A minibinder against a DUF6894 domain from Mesorhizobium

The starting design is a 94-residue minibinder that lies along a DUF6894 domain-containing protein from Mesorhizobium, touching it with both a strand and a helix. The structures and binding effects described here are a computer model's informed guesses, and none has been measured.

Target sequence: MALARYYFDVRSNDRLFSDTEGTWLAGGMDAVRTEAFSALTDYAREVTPTIIRRRLSVEVRDEHRQPLLKAVLVLVIEVLASDDPEPPNH

Starting design: GEDEAELYRAALELLEALMDKIEDLLDDDEDFDLKLRVHFELDEFDEDDDDEPFTYDFFILSIEAGKDGLKEKREEAIEEFKEALEEEEEEEEQ

Predicted complex (target, then binder):
Amino acid sequence: MALARYYFDVRSNDRLFSDTEGTWLAGGMDAVRTEAFSALTDYAREVTPTIIRRRLSVEVRDEHRQPLLKAVLVLVIEVLASDDPEPPNH
Amino acid sequence: GEDEAELYRAALELLEALMDKIEDLLDDDEDFDLKLRVHFELDEFDEDDDDEPFTYDFFILSIEAGKDGLKEKREEAIEEFKEALEEEEEEEEQ
């Protein structure tokens, strides 16, 4: 089983949470994509929805510090006043 | 592919969790309209072309609803996403 180490940095808006330990994965890019999205969704579940824009990303680097993948979630929540500019669609 | 189906599945779970949180916030005592946009995108860096990533969106959702219409819009979005997941799983099984 060929293991490789990948580093999964998490960014929330302007805050960066660097991964200094890394994660050992077997399975190449398929495993990397799965782990990156799992990390993205885990962090997104911890975000309290607010009336603002939130941009989350997981940026994966290999052991040579070369970028491999960036998974991004952009969430925009706008709460409008009682006069609705667009009626609901049926 | 199999890895794409897993991404769609994870995105669906996140959408459901996010909608639950939003409904809890709005259920408190407020009557106002909500505009929600969720955008997932994936940038991959090709080993042969590390100057410029491949960027593509794999899911974009936009919901505009008042408090009374939000549950209906949620169900529509979830069903649409489940259809996309089934298509990805059919490619893997076929």

The binder's first strand, from D33 to F45, pairs with the target strand running from L68 to L80 through backbone hydrogen bonds. The binder's first helix covers the target helix bearing F37, T41 and A44, and reaches the loop at target P49. Binder L7, A10, A11, F40 and F58 gather around target F37, while binder D3 and E44 form salt bridges with target R33, and binder E13 with target R45.

The first mutant is K21R/L36F/F45L. Binder K21 hydrogen-bonds to the backbone of target R45 and V47 and rests on P49. On the binder strand, L36 grazes target L75 to I77, and F45 covers target P67 to L69. The mutant is predicted to bind more weakly than the starting design. It has no reliable placement, so the contacts cannot say which change is responsible.

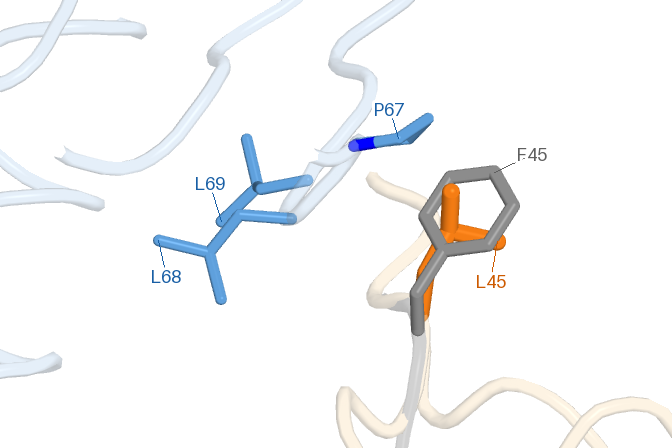
F45L beside target P67, L68 and L69, with the old side chain in gray, the new one in orange and target residues in blue. Throughout, dashed lines are the polar contacts of just the one model drawn; the text follows the consensus of the predictions, so the two can differ.

In L7E/L25F/L42I/E64A, the binder's leucines contact target F37 (L7), P49 (L25), and L69 and A71 (L42); E64 has no steady partner. The changes are predicted to be tolerated, with no real gain, and are not kept. Binder E7 only brushes target R33, but I42 reaches target F37 and F25 spans target P49 and T50. Gains and losses in packing may cancel.

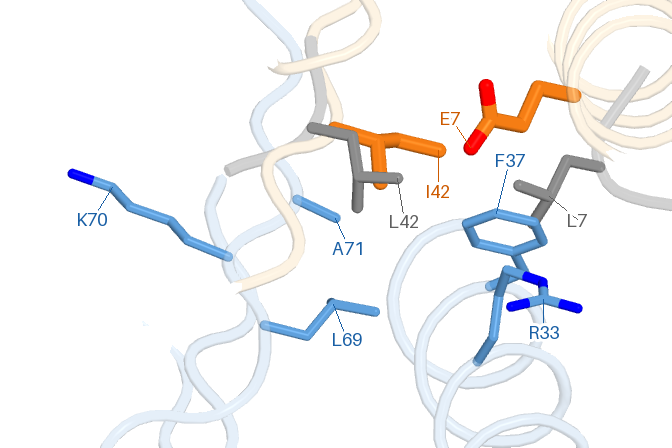
L42I and L7E near target R33, F37, L69 and A71.

L7F/F45L enlarges the binder's helix residue against target F37 and shrinks its strand residue over target P67 to L69. Binding is predicted to be weaker. No dependable pose emerges to separate the two effects.

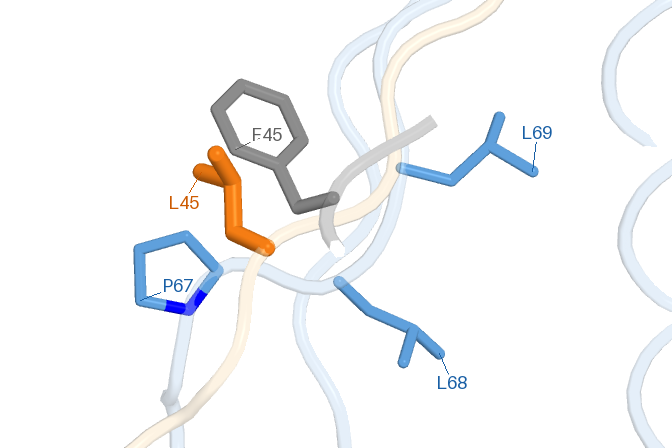
F45L alongside target P67, L68 and L69.

L7F/D49A pairs the same change beside target F37 with one at a binder loop aspartate that has no steady target contact. This too is predicted to be damaging, and the pose is uncertain. L7F is the common suspect, perhaps because another ring crowds target F37.

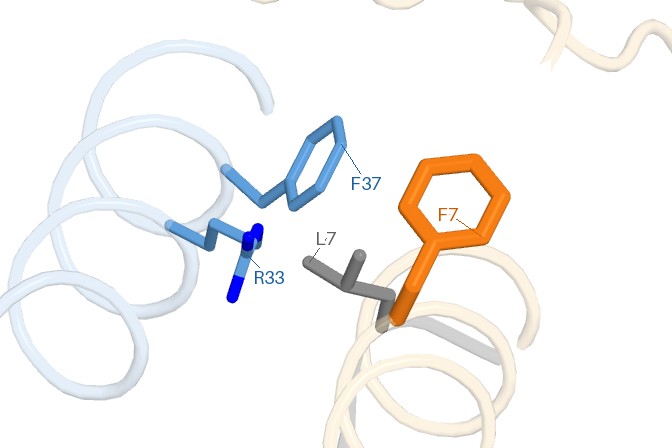
L7F near target R33 and F37.

F32Y/L36N/F45P/F58Y alters binder residues touching target V79 (F32), L75 to I77 (L36, lightly), P67 to L69 (F45) and F37 (F58). The mutant is predicted to bind more weakly, with no settled position on the target. Proline lacks a backbone NH and may disturb pairing with target L68, though the added polar groups could also contribute.

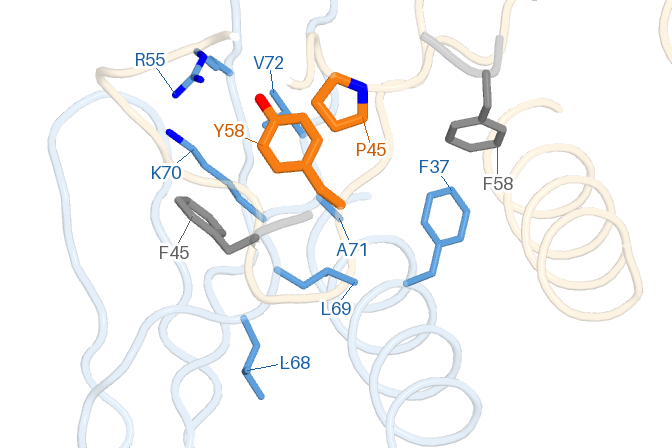
F45P and F58Y laid onto the earlier design's pose, with target F37 and L68 to V72.

In A11L/L14E/L18I/K73Y, binder A11 meets target F37, L14 meets target T41 and A44, and L18 meets target L75; K73 makes no lasting contact. The set is predicted to be damaging. Without a trustworthy pose the cause is open, but burying a charge at binder position 14 would probably be costly.

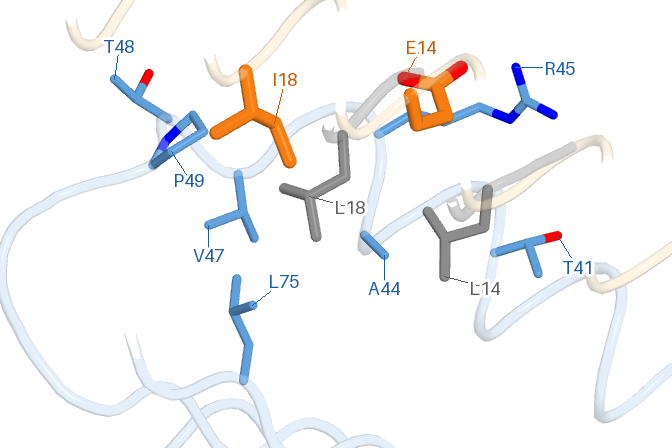
L14E and L18I laid onto the earlier design's pose, with target T41, A44, R45 and L75.

E6Q/F45L/D46S changes binder E6, which skims target T34, F45 over target P67 to L69, and loop residue D46, which has no regular partner. Weaker binding is predicted. The mutant cannot be placed with confidence, leaving the result unexplained.

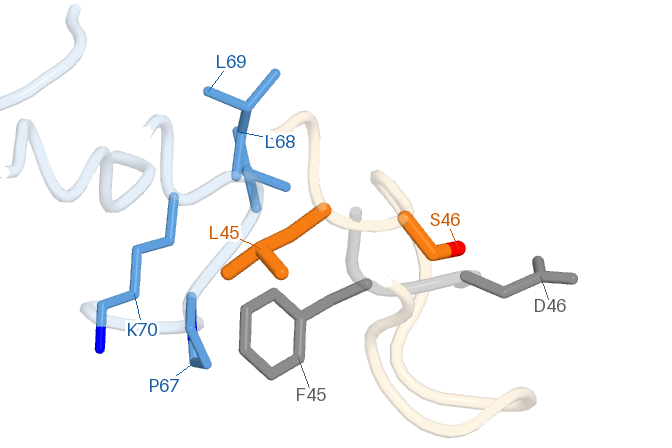
F45L and D46S laid onto the earlier design's pose, beside target P67 to K70.

K21R/R37I/F45L combines the changes at the target's P49 loop and P67 end with one at binder R37, whose backbone pairs with target V76. It is predicted to bind more tightly and becomes the best design so far, with all three changes carried forward. Binder R21 preserves the lysine's contacts, L45 keeps target P67 and the backbone bond to L68, and I37 adds packing against target V76.

The first mutant differs only in having L36F instead of R37I, so the contrast lies in these neighbouring strand positions. Isoleucine plausibly helps because it favors strands and offers valine a nonpolar partner. F45L, despite its earlier company, is compatible with a predicted gain.

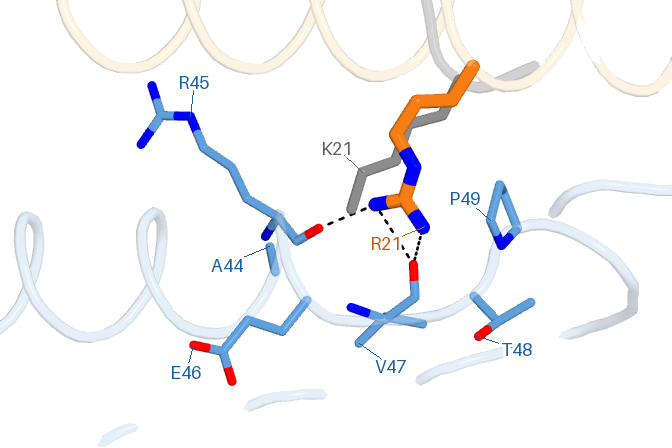
K21R at target residues A44 to P49.

L36F/L45F/D50N/F58Y is built on this design, in which binder L36 contacts target I77, L45 target P67 and L68, and F58 target F37; D50 has no steady contact. The mutant is predicted to bind more weakly and lacks a reliable pose. L36F has now appeared in two setbacks, hinting that a ring is too bulky there.

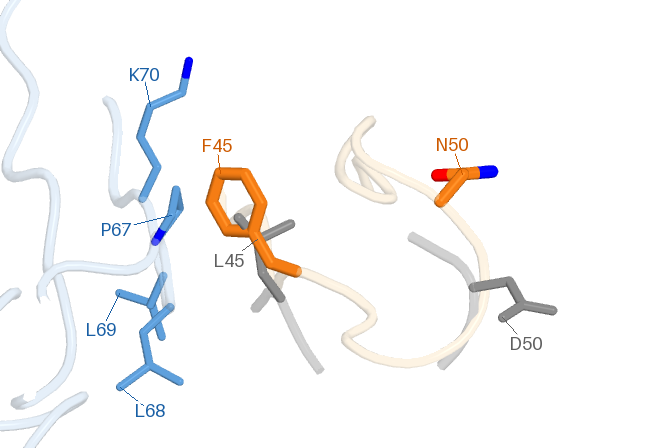
L45F and D50N near target P67 to K70.

In L34I/E41V/E47V, binder L34 lightly touches target I77 to V79, E41 pairs with the backbone of target V72, and E47 lies near the like charge of target D62. The changes are predicted to be severely damaging. No credible pose shows why, but adding branched, nonpolar side chains is evidently no general recipe.

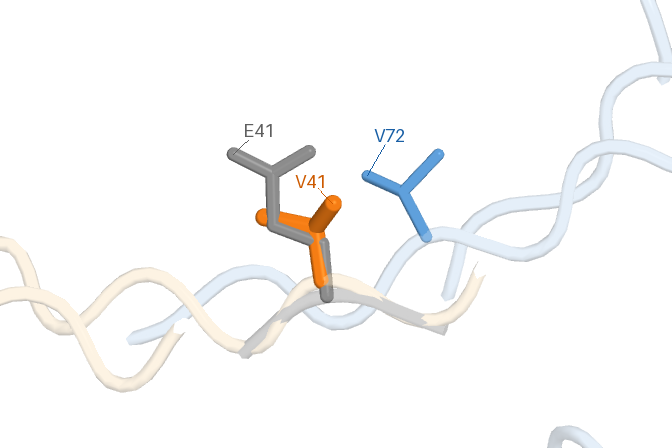
E41V beside target V72.

A17V/L18V/F40L/D43V involves both binder helix and strand. Binder A17 has no steady contact, L18 grazes target A44 and L75, F40 lies against target F37, L40 and L73, and D43 pairs with the backbone of target K70. Tighter binding is predicted, and all four changes enter the best design so far.

Binder V17 now packs against target T41 and R45, and V18 lightly touches target A44, L73 and L75. Binder L40 retains target F37, V43 keeps its backbone bond, and the salt bridge from binder D3 to target R33 is lost. Filling space at position 17 while trimming nearby side chains may improve the fit, although no change is tested alone.

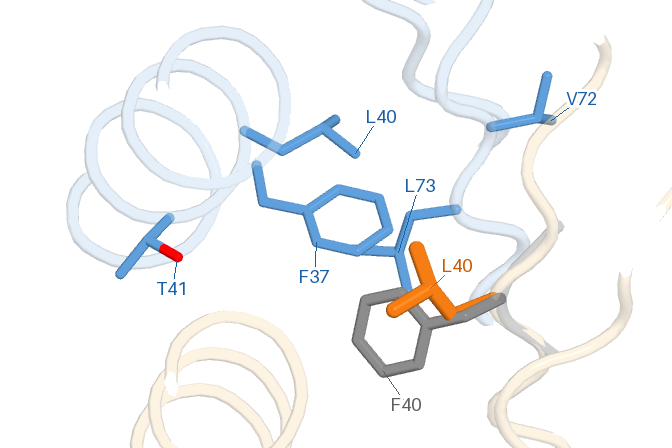
F40L among target F37, L40, T41 and L73.

L36A/E47H replaces binder L36, now only skimming target L75 to I77, and loop residue E47, now without a steady contact. The pair is predicted to be strongly advantageous, and both changes are carried forward. Binder A36 just brushes target V76, and H47 lies lightly against target D62, Q66 and P67. Binder V43 and L45 gain packing on target K70 and L69, although I37 loses its packing on target V76. Less bulk at 36 may let the strand settle, and histidine removes a negative charge near target D62; either or both could matter.

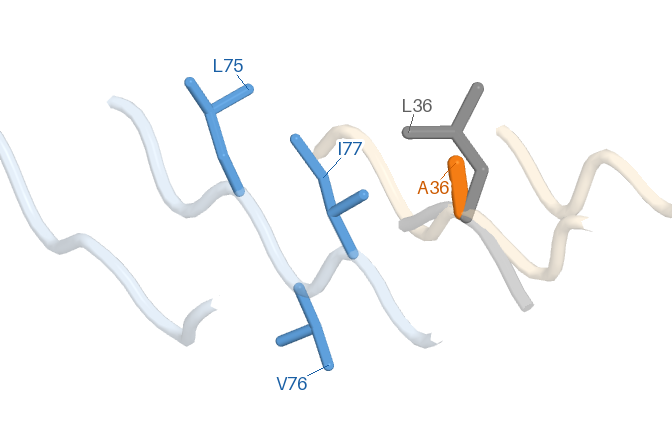
L36A opposite target L75, V76 and I77.

L14S/F32E/V38I/F58P changes binder residues packed against target L40 and T41 (L14), V79 (F32), L75 (V38) and F37 (F58). The mutant is predicted to bind far more weakly than the best design so far. Binder E32 still reaches target V79, but S14 and I38 make only glancing contacts and P58 leaves target F37. Lost nonpolar packing and a proline in the binder's second strand are both plausible causes.

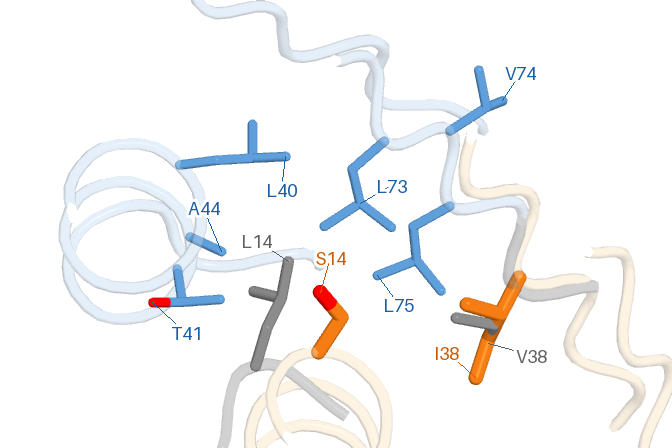
L14S and V38I near target L40, T41, L73 and L75.

In A11Q/L14V/F32P/K35I, binder A11 touches target F37, L14 target L40 and T41, and F32 target V79, while K35 pairs with the backbone of target E78. A large loss of affinity is predicted. Binder I35 gains packing on target L80, but Q11 loses target F37, and V14 and P32 scarcely reach their neighbours. The helix face seems to need its original close fit.

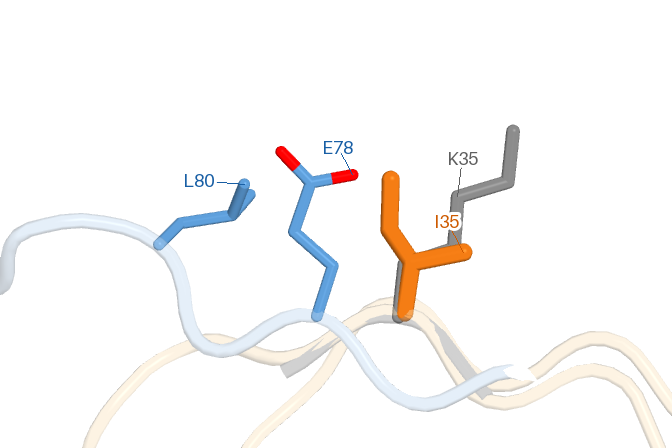
K35I beside target E78 and L80.

R21E/L25V alters the binder residues resting on target P49; R21 also bonds to the backbone of target V47, and L25 also contacts target I77. The pair is predicted to be damaging. Binder E21 finds a salt bridge with target R54 and V25 keeps target I77, but both release P49. Glutamate cannot donate a hydrogen bond to a backbone carbonyl as lysine and arginine can, and the new bridge apparently does not compensate.

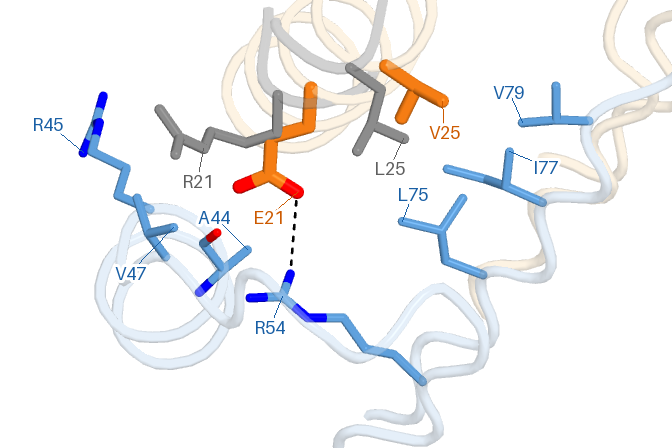
R21E and L25V with target V47, R54 and I77.

L7F/E13Y/I22D/D24R lies wholly in the binder's first helix. Binder L7 contacts target R33 and F37, E13 touches target T41 and forms a salt bridge with R45, I22 grazes target I77, and D24 has no steady partner. Much weaker binding is predicted. Binder F7 keeps target F37 while A11 loses it, consistent with crowding. Binder Y13 exchanges the salt bridge for a hydrogen bond, D22 loses contact, and R24 only brushes target P49.

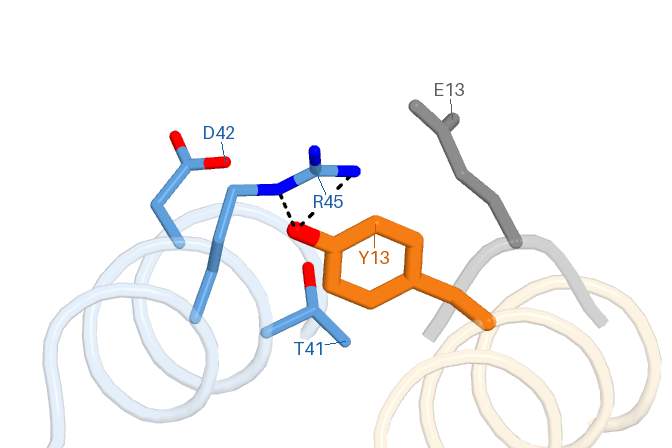
E13Y near target T41, D42 and R45.

In L7Q/E41G/E44K/L45E, binder L7 contacts target R33 and F37, E41 pairs with target V72, E44 forms a salt bridge with target R33, and L45 covers target P67 to L69. The set is predicted to be heavily damaging. Binder Q7 hydrogen-bonds to target D30 but leaves F37, and K44 loses the bridge. Binder G41 and E45 keep their backbone bonds, yet glycine probably loosens the strand and glutamate puts charge on a nonpolar patch. Since L7E appeared in a tolerated mutant, polarity at position 7 is unlikely to explain the loss alone.

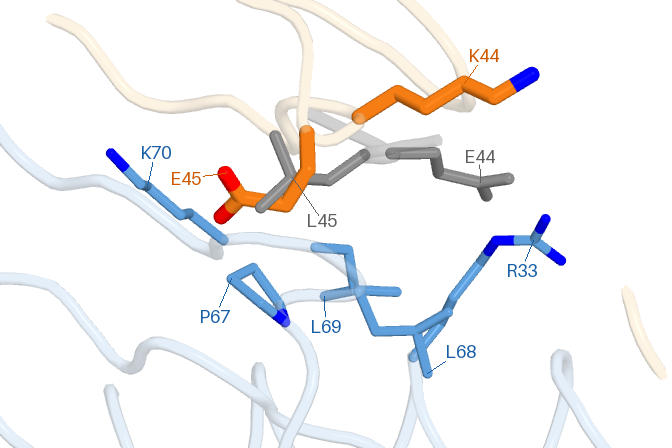
L45E and E44K with target R33 and P67 to K70.

V38L/I60P changes binder V38, against target L75, and I60, a second-strand residue without steady target contact. The mutant is predicted to bind far more weakly. Binder L38 still meets target L75, but V18 and V43 lose packing on target L73 and K70. These modest shifts hardly explain the result; proline may disrupt the binder's own sheet, though V38L is not cleared.

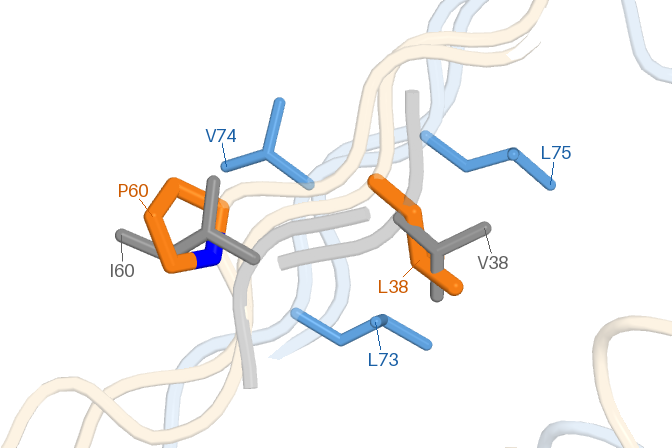
V38L beside target L73, V74 and L75.

The best design overall carries A17V/L18V/K21R/L36A/R37I/F40L/D43V/F45L/E47H. Its modelled interface is confident, and it is predicted to bind far more tightly than the starting design.

Final design: GEDEAELYRAALELLEVVMDRIEDLLDDDEDFDLKAIVHLELVELDHDDDDEPFTYDFFILSIEAGKDGLKEKREEAIEEFKEALEEEEEEEEQ

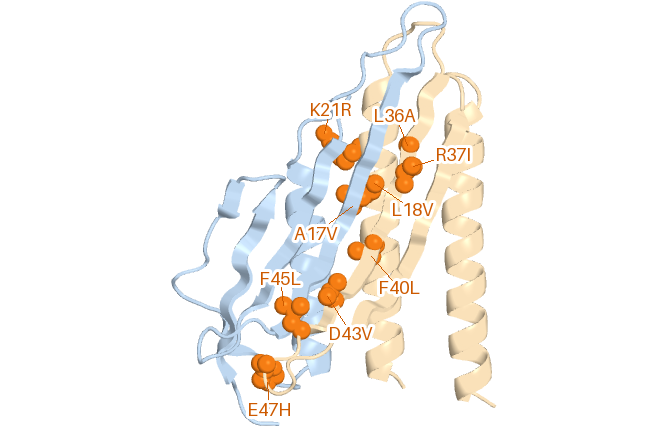
The final complex, with the target in pale blue, the binder in pale orange and side chains that differ from the start as orange spheres.

The predictions favor a binder strand, positions 33 to 45, that pairs continuously with target L68 to L80. It does best with alanine at 36, isoleucine at 37, valines at 38 and 43, and leucines at 40, 42 and 45. Around target F37 they favor snug nonpolar packing, including binder A10, A11 and F58, with L14, V17 and V18 extending the helix contact across target L40, T41, A44, L73 and L75. At the edges they favor glutamates at binder 13 and 44 facing target R45 and R33, a long hydrogen-bond donor at 21, nonpolar cover for target P49 from position 25, and histidine at 47 near target D62.

The changes to avoid are those found in mutants predicted to bind more weakly: phenylalanine at binder 7 or 36, shorter or polar replacements for binder L14, reversed charges at 21 or 44, and proline or glycine in the strands. Because every change came with others, the evidence is firmer for these combinations than for any single residue.